The target is a STAS/SEC14 domain-containing protein from Gammaproteobacteria.

Target sequence: MLRIAPFKSDAEHVVPLEVDGEIGAQDFSNIVSTIEKRLEQHDTLRLYVEIKSLGGMSASTVFSELKDSIKHWDRFDKLAVVTDVEGVRTATTVIDKLAPKLECKTYRFDERESARQWVTA

Starting nanobody, numbered sequentially rather than by an antibody scheme: EVKLVESGGGLVQPGGSLRLSCAASGSTSIILNMGWYRQTPGKQRDLVADIVDDGLAEYGDSVKGRFTISRDNTKNTVYLQMNSLKPEDTAVYYCYGFDTDSSNYWGQGTQVTVSS

Predicted complex (target, then binder):
């Protein structure tokens, strides 16, 4: 499941997402709709993603599907990933090679506040 | 079209070792990640190990310290050295690849059985 998650109200350029298990096509459609609306209000956006479980999917697959679903990927400049799931560090390295304008950092859940501070800065 | 071919699976006693190989053929794109997932009946695939073309590797917690992933970029081949094998490591091991065109590839799987 992929959904919009709660985040600080004064960071409207940050899109907060939560991944908890397998992601369906309807989940992507809902996220894309929110992103398109926020791009009407902001020149660039950022992503804050908490990953609790990938449901057997690879992290690179999740990124690929998100990138393909978002038509304006070049308008994102930061991605913070908060997770204790293995395989995400190698995936963020791949993301850096595929989207070099996007700065990616990975955090563990006990570092969530640092992730929020970095992605908002 | 990229094709991933695994080899090296089999039956081994507890405490033994195996080395898995996976060769990617037919690729005209750079394969950015290669790695291994494993699956037991009734469960989802779990990460065993993953390695990026620059050598960065990541391991599942249950295999850290016992398994070593490596890759030979000139052969588009990834290796998994599996030491100190336990019955819990019994699974089908799938080779995984992800390329610069954002395409995912999975092998057919190779059985690893750790039993007395």
């Amino acid at each position: 499941m992929l959904r919009i998650a709660p985040f600080k109200s004064d960071a409207e350029h940050v899109v907060p997402l939560e991944v908890d298990g397998e992601i369906g096509a309807q989940d992507f459609s809902n996220i894309v709709s929110t992103i398109e609306k926020r791009l009407e209000q902001h020149d660039t956006l950022r992503l804050y993603v908490e990953i609790k479980s990938l449901g057997g999917m690879s992290a690179s697959t999740v990124f690929s599907e998100l990138k393909d679903s978002i038509k304006h990927w070049d308008r994102f400049d930061k991605l913070a990933v908060v997770t204790d799931v293995e395989g995400v560090r190698t995936a963020t390295t791949v993301i850096d090679k595929l989207a070099p304008k996007l700065e990616c950092k990975t955090y563990r859940f006990d570092e969530r506040e640092s992730a929020r501070q970095w992605v908002t800065a | 079209e990229v094709k991933l071919v695994e080899s090296g699976g089999g039956l081994v006693q507890p405490g033994g070792s195996l080395r898995l190989s996976c060769a990617a053929s037919g690729s005209t794109s750079i394969i950015l990640n290669m790695g291994w997932y494993r699956q037991t009946p009734g469960k989802q695939r779990d990460l065993v190990a993953d390695i990026v073309d620059d050598g960065l590797a990541e391991y599942g917690d249950s295999v850290k310290g016992r398994f070593t992933i490596s890759r030979d970029n000139t052969k588009n081949t990834v290796y998994l050295q599996m030491n100190s094998l336990k019955p819990e490591d019994t699974a089908v091991y799938y080779c995984y690849g992800f390329d610069t065109d954002s395409s995912n590839y999975w092998g057919q799987g190779t059985q690893v059985t750790v039993s007395s």

All structures and effects described here are computed predictions, and none has been measured in the laboratory.

The first candidate swaps Asp50 to Asn in the binder's CDR2, and the predicted effect is neutral. The acid's hydrogen bond to target Thr90 gives way to simple contact, but binder Glu58 gains a hydrogen bond to the same threonine, which may compensate. The starting design remains the incumbent.

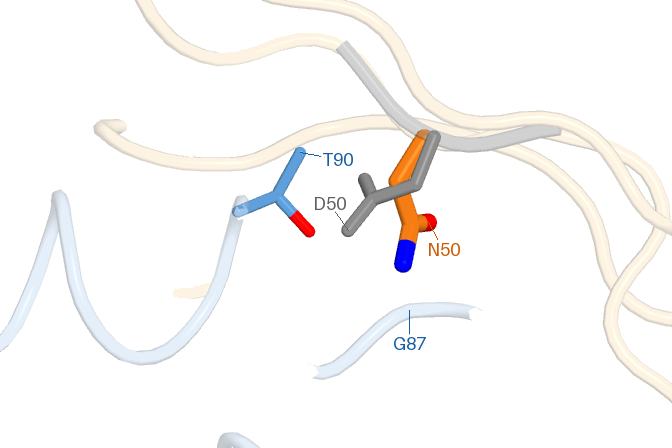
Asp50 to Asn beside target Gly87 and Thr90, with the old side chain in gray, the new one in orange and target residues in blue. These views use one predicted model apiece and draw its polar contacts as dashes; only those that persist from model to model count as bonds in the text.

Swapping Asn33 to Leu in CDR1 is predicted to boost binding greatly. Both residues lie against Val94 on a target helix, and a hydrocarbon side chain probably suits that nonpolar neighbor better than an amide that gives up water to sit there. Binder Asp50 and Glu58 also gain contacts with target Thr90. This candidate becomes the incumbent.

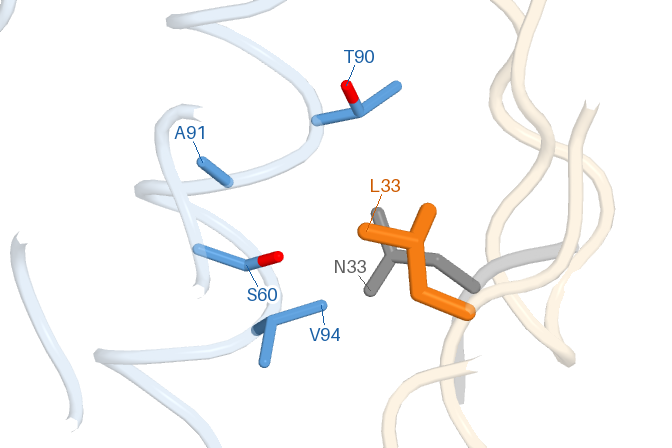
Asn33 to Leu with target Ser60, Thr90, Ala91 and Val94.

For Leu56 to Asp in CDR2, the predicted effect is negligible. Contact with target Thr90 and Thr93 is exchanged for a salt bridge to target Arg89. The backbone of binder Ala57 also hydrogen-bonds to that arginine, while binder Glu58 loses some contact with it and with target Glu86. Gains and losses appear to cancel, and the incumbent stays.

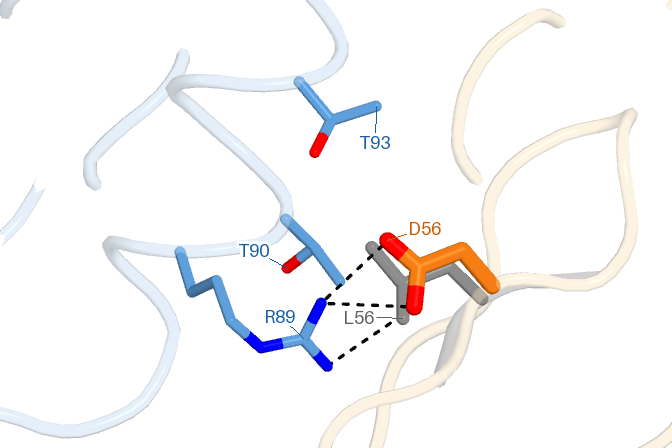
Leu56 to Asp with target Arg89, Thr90 and Thr93.

Combining Leu56 to Asp with Tyr96 to Leu in CDR3 has a strongly negative predicted effect, and the binder can no longer be placed reliably. Since Asp56 alone is tolerated, suspicion falls on position 96. The tyrosine rests against target Ser58 and hydrogen-bonds to it and to Ser60, whereas leucine has neither the ring nor the hydroxyl.

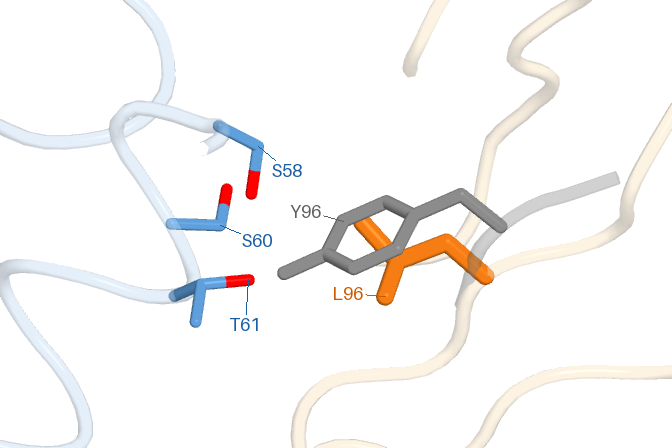
Tyr96 to Leu with target Ser58, Ser60 and Thr61.

The candidate with Leu56 to Phe and Phe98 to Tyr is predicted to diminish binding severely, and its orientation is uncertain. In the incumbent, Phe98 of CDR3 lies among target Ser60, Ser64, Val94 and Leu98. An added hydroxyl may fit poorly there, or a ring at position 56 may crowd target Thr90 and Thr93; the two effects cannot be separated.

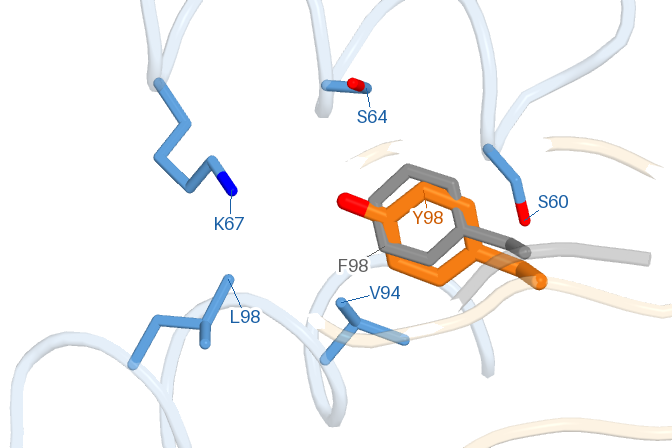
Phe98 to Tyr with target Ser60, Ser64, Lys67, Val94 and Leu98.

With Asp54 to Asn and Ala57 to Met, both in CDR2, the predicted effect is negative. Neutral Asn54 loses the salt bridge to target Lys97 and only grazes Thr93. Met57 has no more contact with target Thr90 than alanine does, and binder Glu58 loses its hydrogen bond there. The missing charge pair is a plausible cause, though it is not isolated.

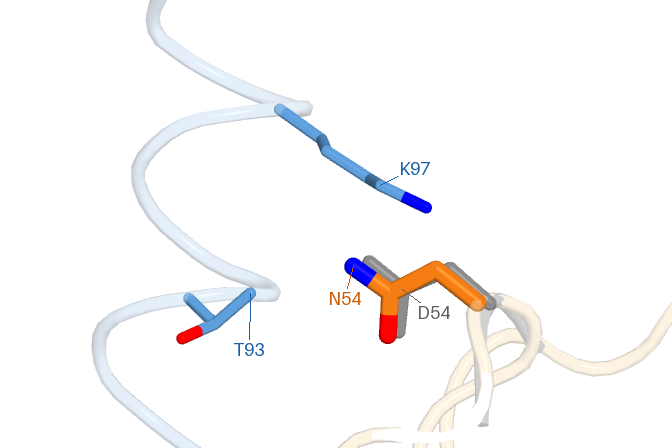
Asp54 to Asn with target Thr93 and Lys97.

Together, Leu33 to Gln and Glu58 to Met are predicted to diminish binding. Gln33 keeps contact with target Val94 and adds hydrogen bonds to Ser60 and Thr90. Met58 stays against the target but cannot reproduce glutamate's salt bridge to Arg89 or its hydrogen bonds to the backbone from Gly87 to Thr90. Binder Val52, Tyr96 and Asn104 also lose contacts, so the new bonds at position 33 seem insufficient to offset the wider changes.

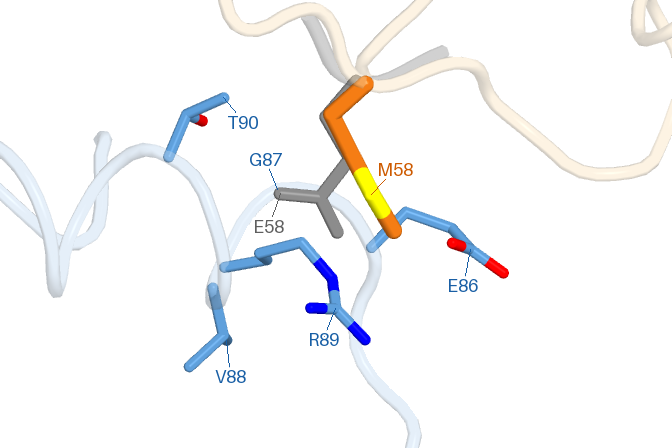
Glu58 to Met with target Glu86, Gly87, Val88, Arg89 and Thr90.

Pairing Leu33 to Ser with Phe98 to Leu gives a strongly negative predicted effect and no dependable model of the complex. Both swaps shrink side chains that meet target Val94, and Phe98 also covers target Leu98. This nonpolar patch may be left underfilled, although neither swap can be blamed individually.

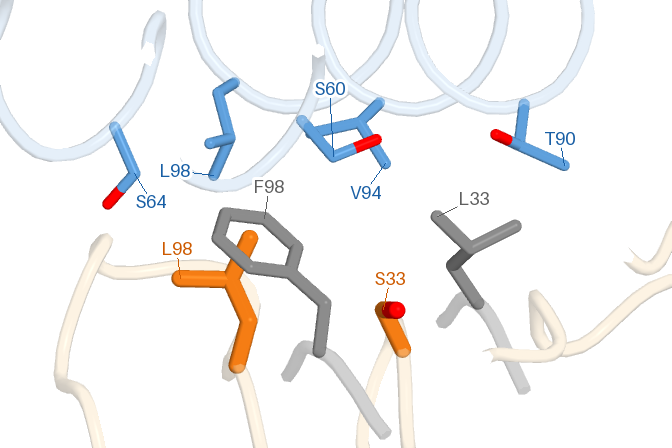
Phe98 to Leu and Leu33 to Ser with target Ser60, Ser64, Thr90, Val94 and Leu98.

The CDR2 swaps Asp53 to Tyr and Tyr59 to Phe are predicted to diminish binding. Tyr53 forfeits a salt bridge to target Lys97 and finds no lasting partner, while position 59 only brushes target Glu86 with either ring. Binder Asn104 gains a hydrogen bond to target Ser64. As with Asp54, the result suggests that Lys97 favors acidic neighbors.

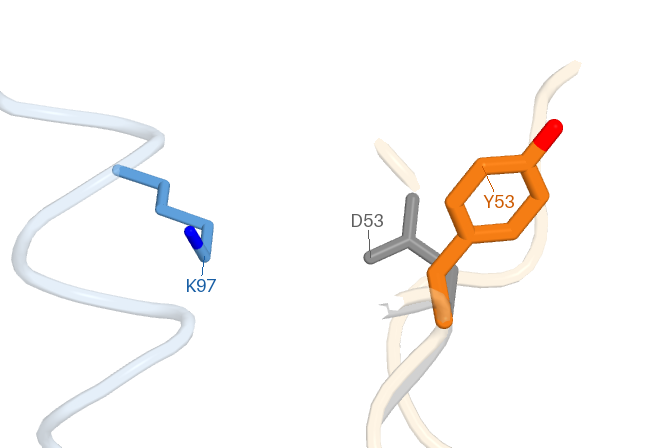
Asp53 to Tyr with target Lys97.

For Leu33 to Ser with Leu56 to Val, the predicted effect is sharply negative, and the binding arrangement is unresolved. Serine withdraws nonpolar surface from target Val94, and valine shortens the side chain facing target Thr90 and Thr93. Ser33 is shared with an earlier poor candidate, which casts suspicion on it without proving it responsible.

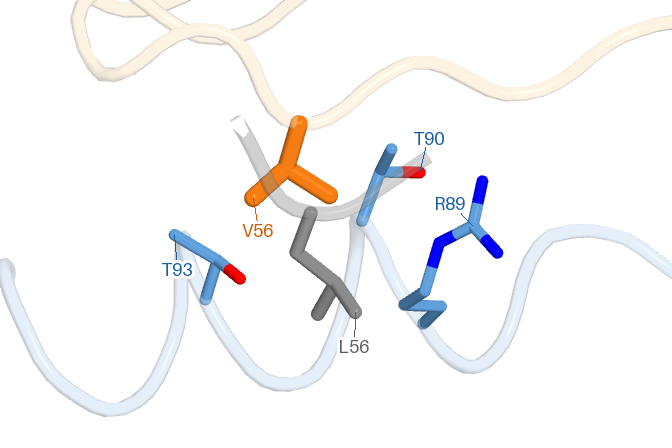
Leu56 to Val with target Arg89, Thr90 and Thr93.

On its own, Leu33 to Val is predicted to diminish binding greatly. The shorter side chain only skims target Ser60 and Val94. Binder Leu32 shifts from target Leu98 to Lys97, binder Val52 leaves Val94, and binder Asp54 loses its salt bridge. Being nonpolar is evidently not enough at position 33: leucine's reach and shape probably help seat the neighboring residues.

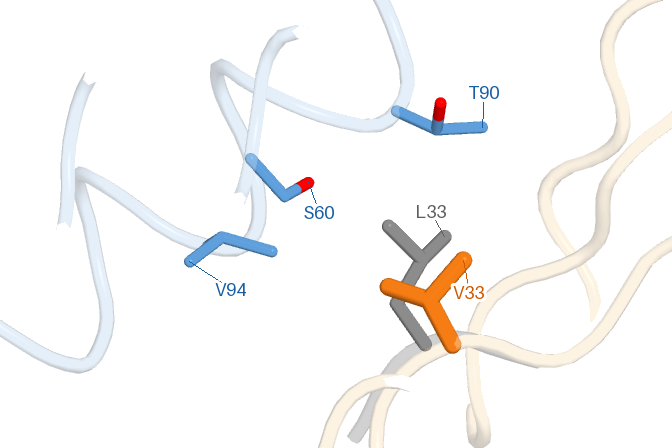
Leu33 to Val with target Ser60, Thr90 and Val94.

The predicted effect of Leu56 to Arg with Glu58 to Asp is negative. Arg56 hydrogen-bonds to target Thr93 but leaves Thr90, and it brings positive charge near target Arg89. The shorter Asp58 retains backbone hydrogen bonds from Gly87 to Arg89, yet loses the salt bridge and the bonds to Thr90. Despite small gains elsewhere, binder Val52 and Tyr96 lose contacts, and either swap could be responsible.

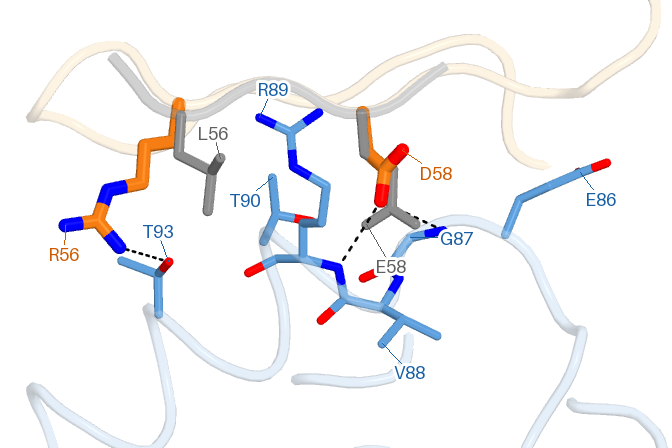
Glu58 to Asp and Leu56 to Arg with target residues Glu86 through Thr90 and Thr93.

Glu58 to Trp, together with Thr100 to Leu in CDR3, is predicted to diminish binding severely, leaving no trustworthy placement. In the incumbent, Thr100 has only marginal contact with target Leu98, whereas Glu58 sits close against the target backbone around Gly87. A bulky indole may not fit there, though Leu100 could also contribute.

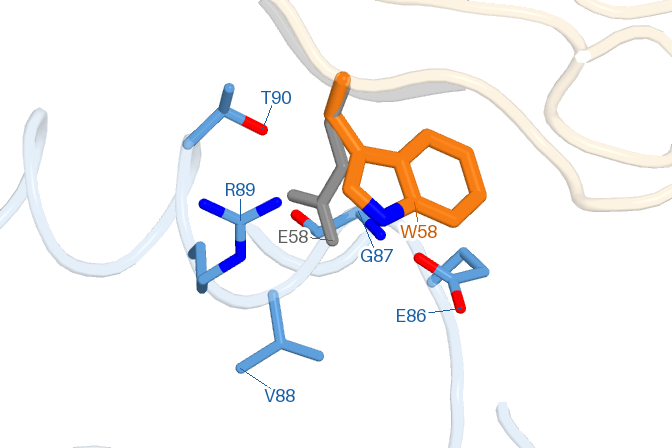
Glu58 to Trp, overlaid on the incumbent's pose, with target residues Glu86 through Thr90.

With Glu58 to Ala and Thr100 to Ser, the predicted effect is positive. Ala58 gives up glutamate's hydrogen bonds and salt bridge and only grazes target Gly87 and Thr90. Ser100 remains marginal to target Leu98, and binder Leu33 loosens against Val94. The contacts do not explain the gain. Relief of repulsion from target Glu86 may help, but the Met58 candidate also removes that charge and fares poorly. Both swaps enter the incumbent.

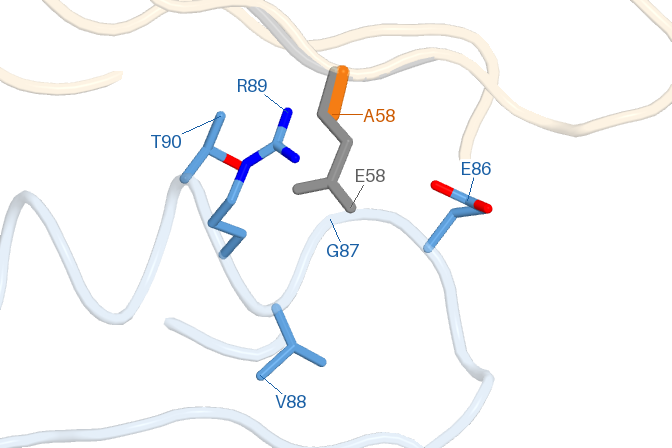
Glu58 to Ala with target residues Glu86 through Thr90.

In CDR1, Leu32 to Phe with Leu33 to Arg has a strongly negative predicted effect, and the complex cannot be modelled with confidence. Leu32 normally rests on target Val94 and Leu98, with Leu33 lightly touching Ser60, Thr90 and Val94. Enlarging both may overfill the space, and arginine would place a charge beside nonpolar surface.

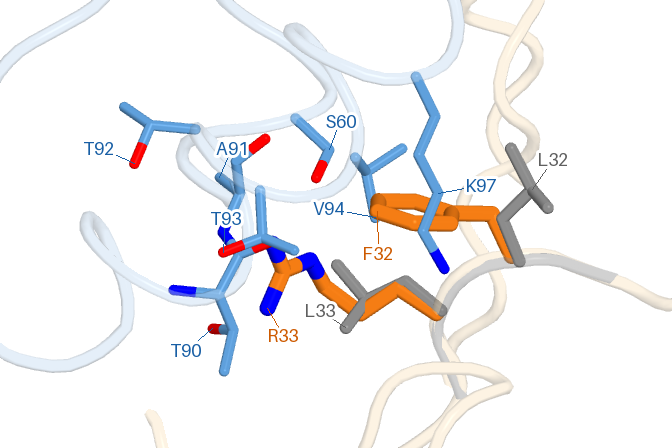
Leu33 to Arg and Leu32 to Phe, overlaid on the incumbent's pose, with target Ser60, Thr90 through Val94, and Lys97.

Swapping Leu56 to Ile and, in CDR3, Asp99 to Glu is predicted to diminish binding. Ile56 moves from target Thr90 and Thr93 to Arg89, whose charge it cannot complement, and Glu99 loses a faint contact with target Leu98. Binder Leu32, Leu33 and Ala58 gain contacts, but Val52 leaves target Val94 and Asn104 leaves target Thr61. These scattered shifts point to no single cause.

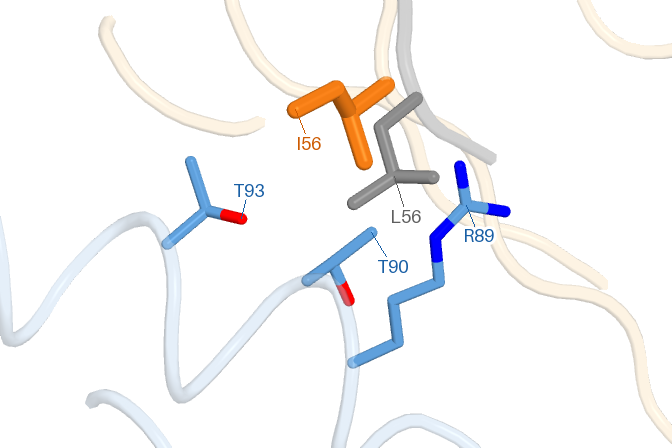
Leu56 to Ile with target Arg89, Thr90 and Thr93.

For Asp54 to Ala with Asn104 to Arg in CDR3, the predicted effect is strongly negative, with no reliable docking. Alanine cannot pair with target Lys97, and the long arginine may be unable to reproduce asparagine's hydrogen bonds to target Thr61 and Ser64. Polar anchors on separate loops are thus altered at once.

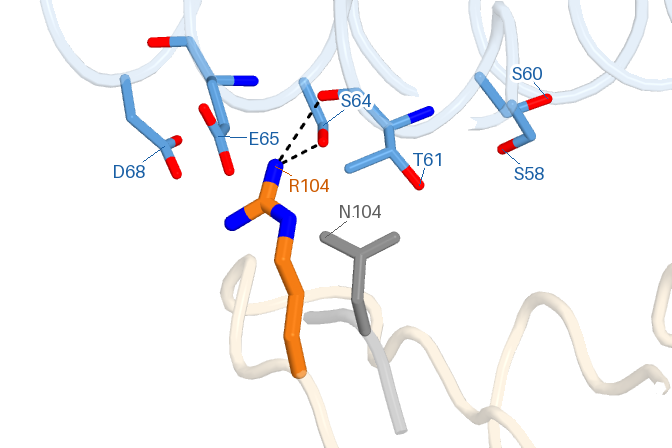
Asn104 to Arg with target Ser58, Ser60, Thr61, Ser64, Glu65 and Asp68.

Leu56 to Asp with Ala57 to Thr is predicted to boost binding. Asp56 trades contact with target Thr90 and Thr93 for a salt bridge to Arg89, which also hydrogen-bonds to the Thr57 backbone. Binder Leu33 gains contact with target Ala91, and Ser102 and Asn104 gain hydrogen bonds to target Ser64 and Ser60, respectively, although Phe98 leaves Ser64. Asp56 alone is neutral earlier, when Glu58 also engages Arg89, so it may matter more once that glutamate is gone; Thr57 could equally contribute. Both swaps are kept.

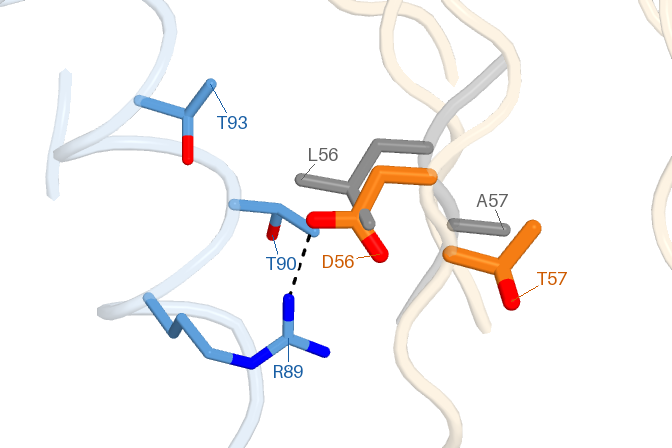
Leu56 to Asp and Ala57 to Thr with target Arg89, Thr90 and Thr93.

This candidate is the best overall, with a confidently modelled interface and predicted binding far above that of the start. It carries Asn33 to Leu, Leu56 to Asp, Ala57 to Thr, Glu58 to Ala and Thr100 to Ser.

Final sequence: EVKLVESGGGLVQPGGSLRLSCAASGSTSIILLMGWYRQTPGKQRDLVADIVDDGDTAYGDSVKGRFTISRDNTKNTVYLQMNSLKPEDTAVYYCYGFDSDSSNYWGQGTQVTVSS

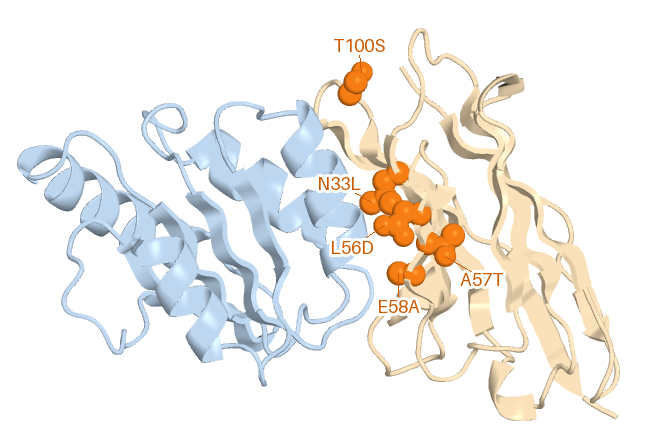
The final complex, with the target in pale blue, the binder in pale orange and side chains that differ from the start as orange spheres.

The predictions favor a binder that covers target Ala91, Val94 and Leu98 with well-fitted nonpolar side chains, here Leu32, Leu33, Val52 and Phe98. Leucine at position 33 is the best-supported choice, with single swaps placing it far above both asparagine and valine. Acids are favored at binder positions 53 and 54 for target Lys97, and aspartate at 56, alongside Thr57 and a small Ala58, suits target Arg89. Binder Asp50 hydrogen-bonds to target Thr90, though asparagine serves about as well, and framework Lys64 pairs with target Glu86. The target's Ser58, Ser60, Thr61 and Ser64 are best met by hydrogen-bonding partners such as Tyr96, Asn104 and the Ser102 backbone.

The predictions disfavor shortening Leu33 or replacing Tyr96 with leucine. With less certainty, because the swaps come in pairs, they also disfavor altering Phe98, removing the acids facing Lys97, placing tryptophan at 58, and introducing arginine at 33, 56 or 104.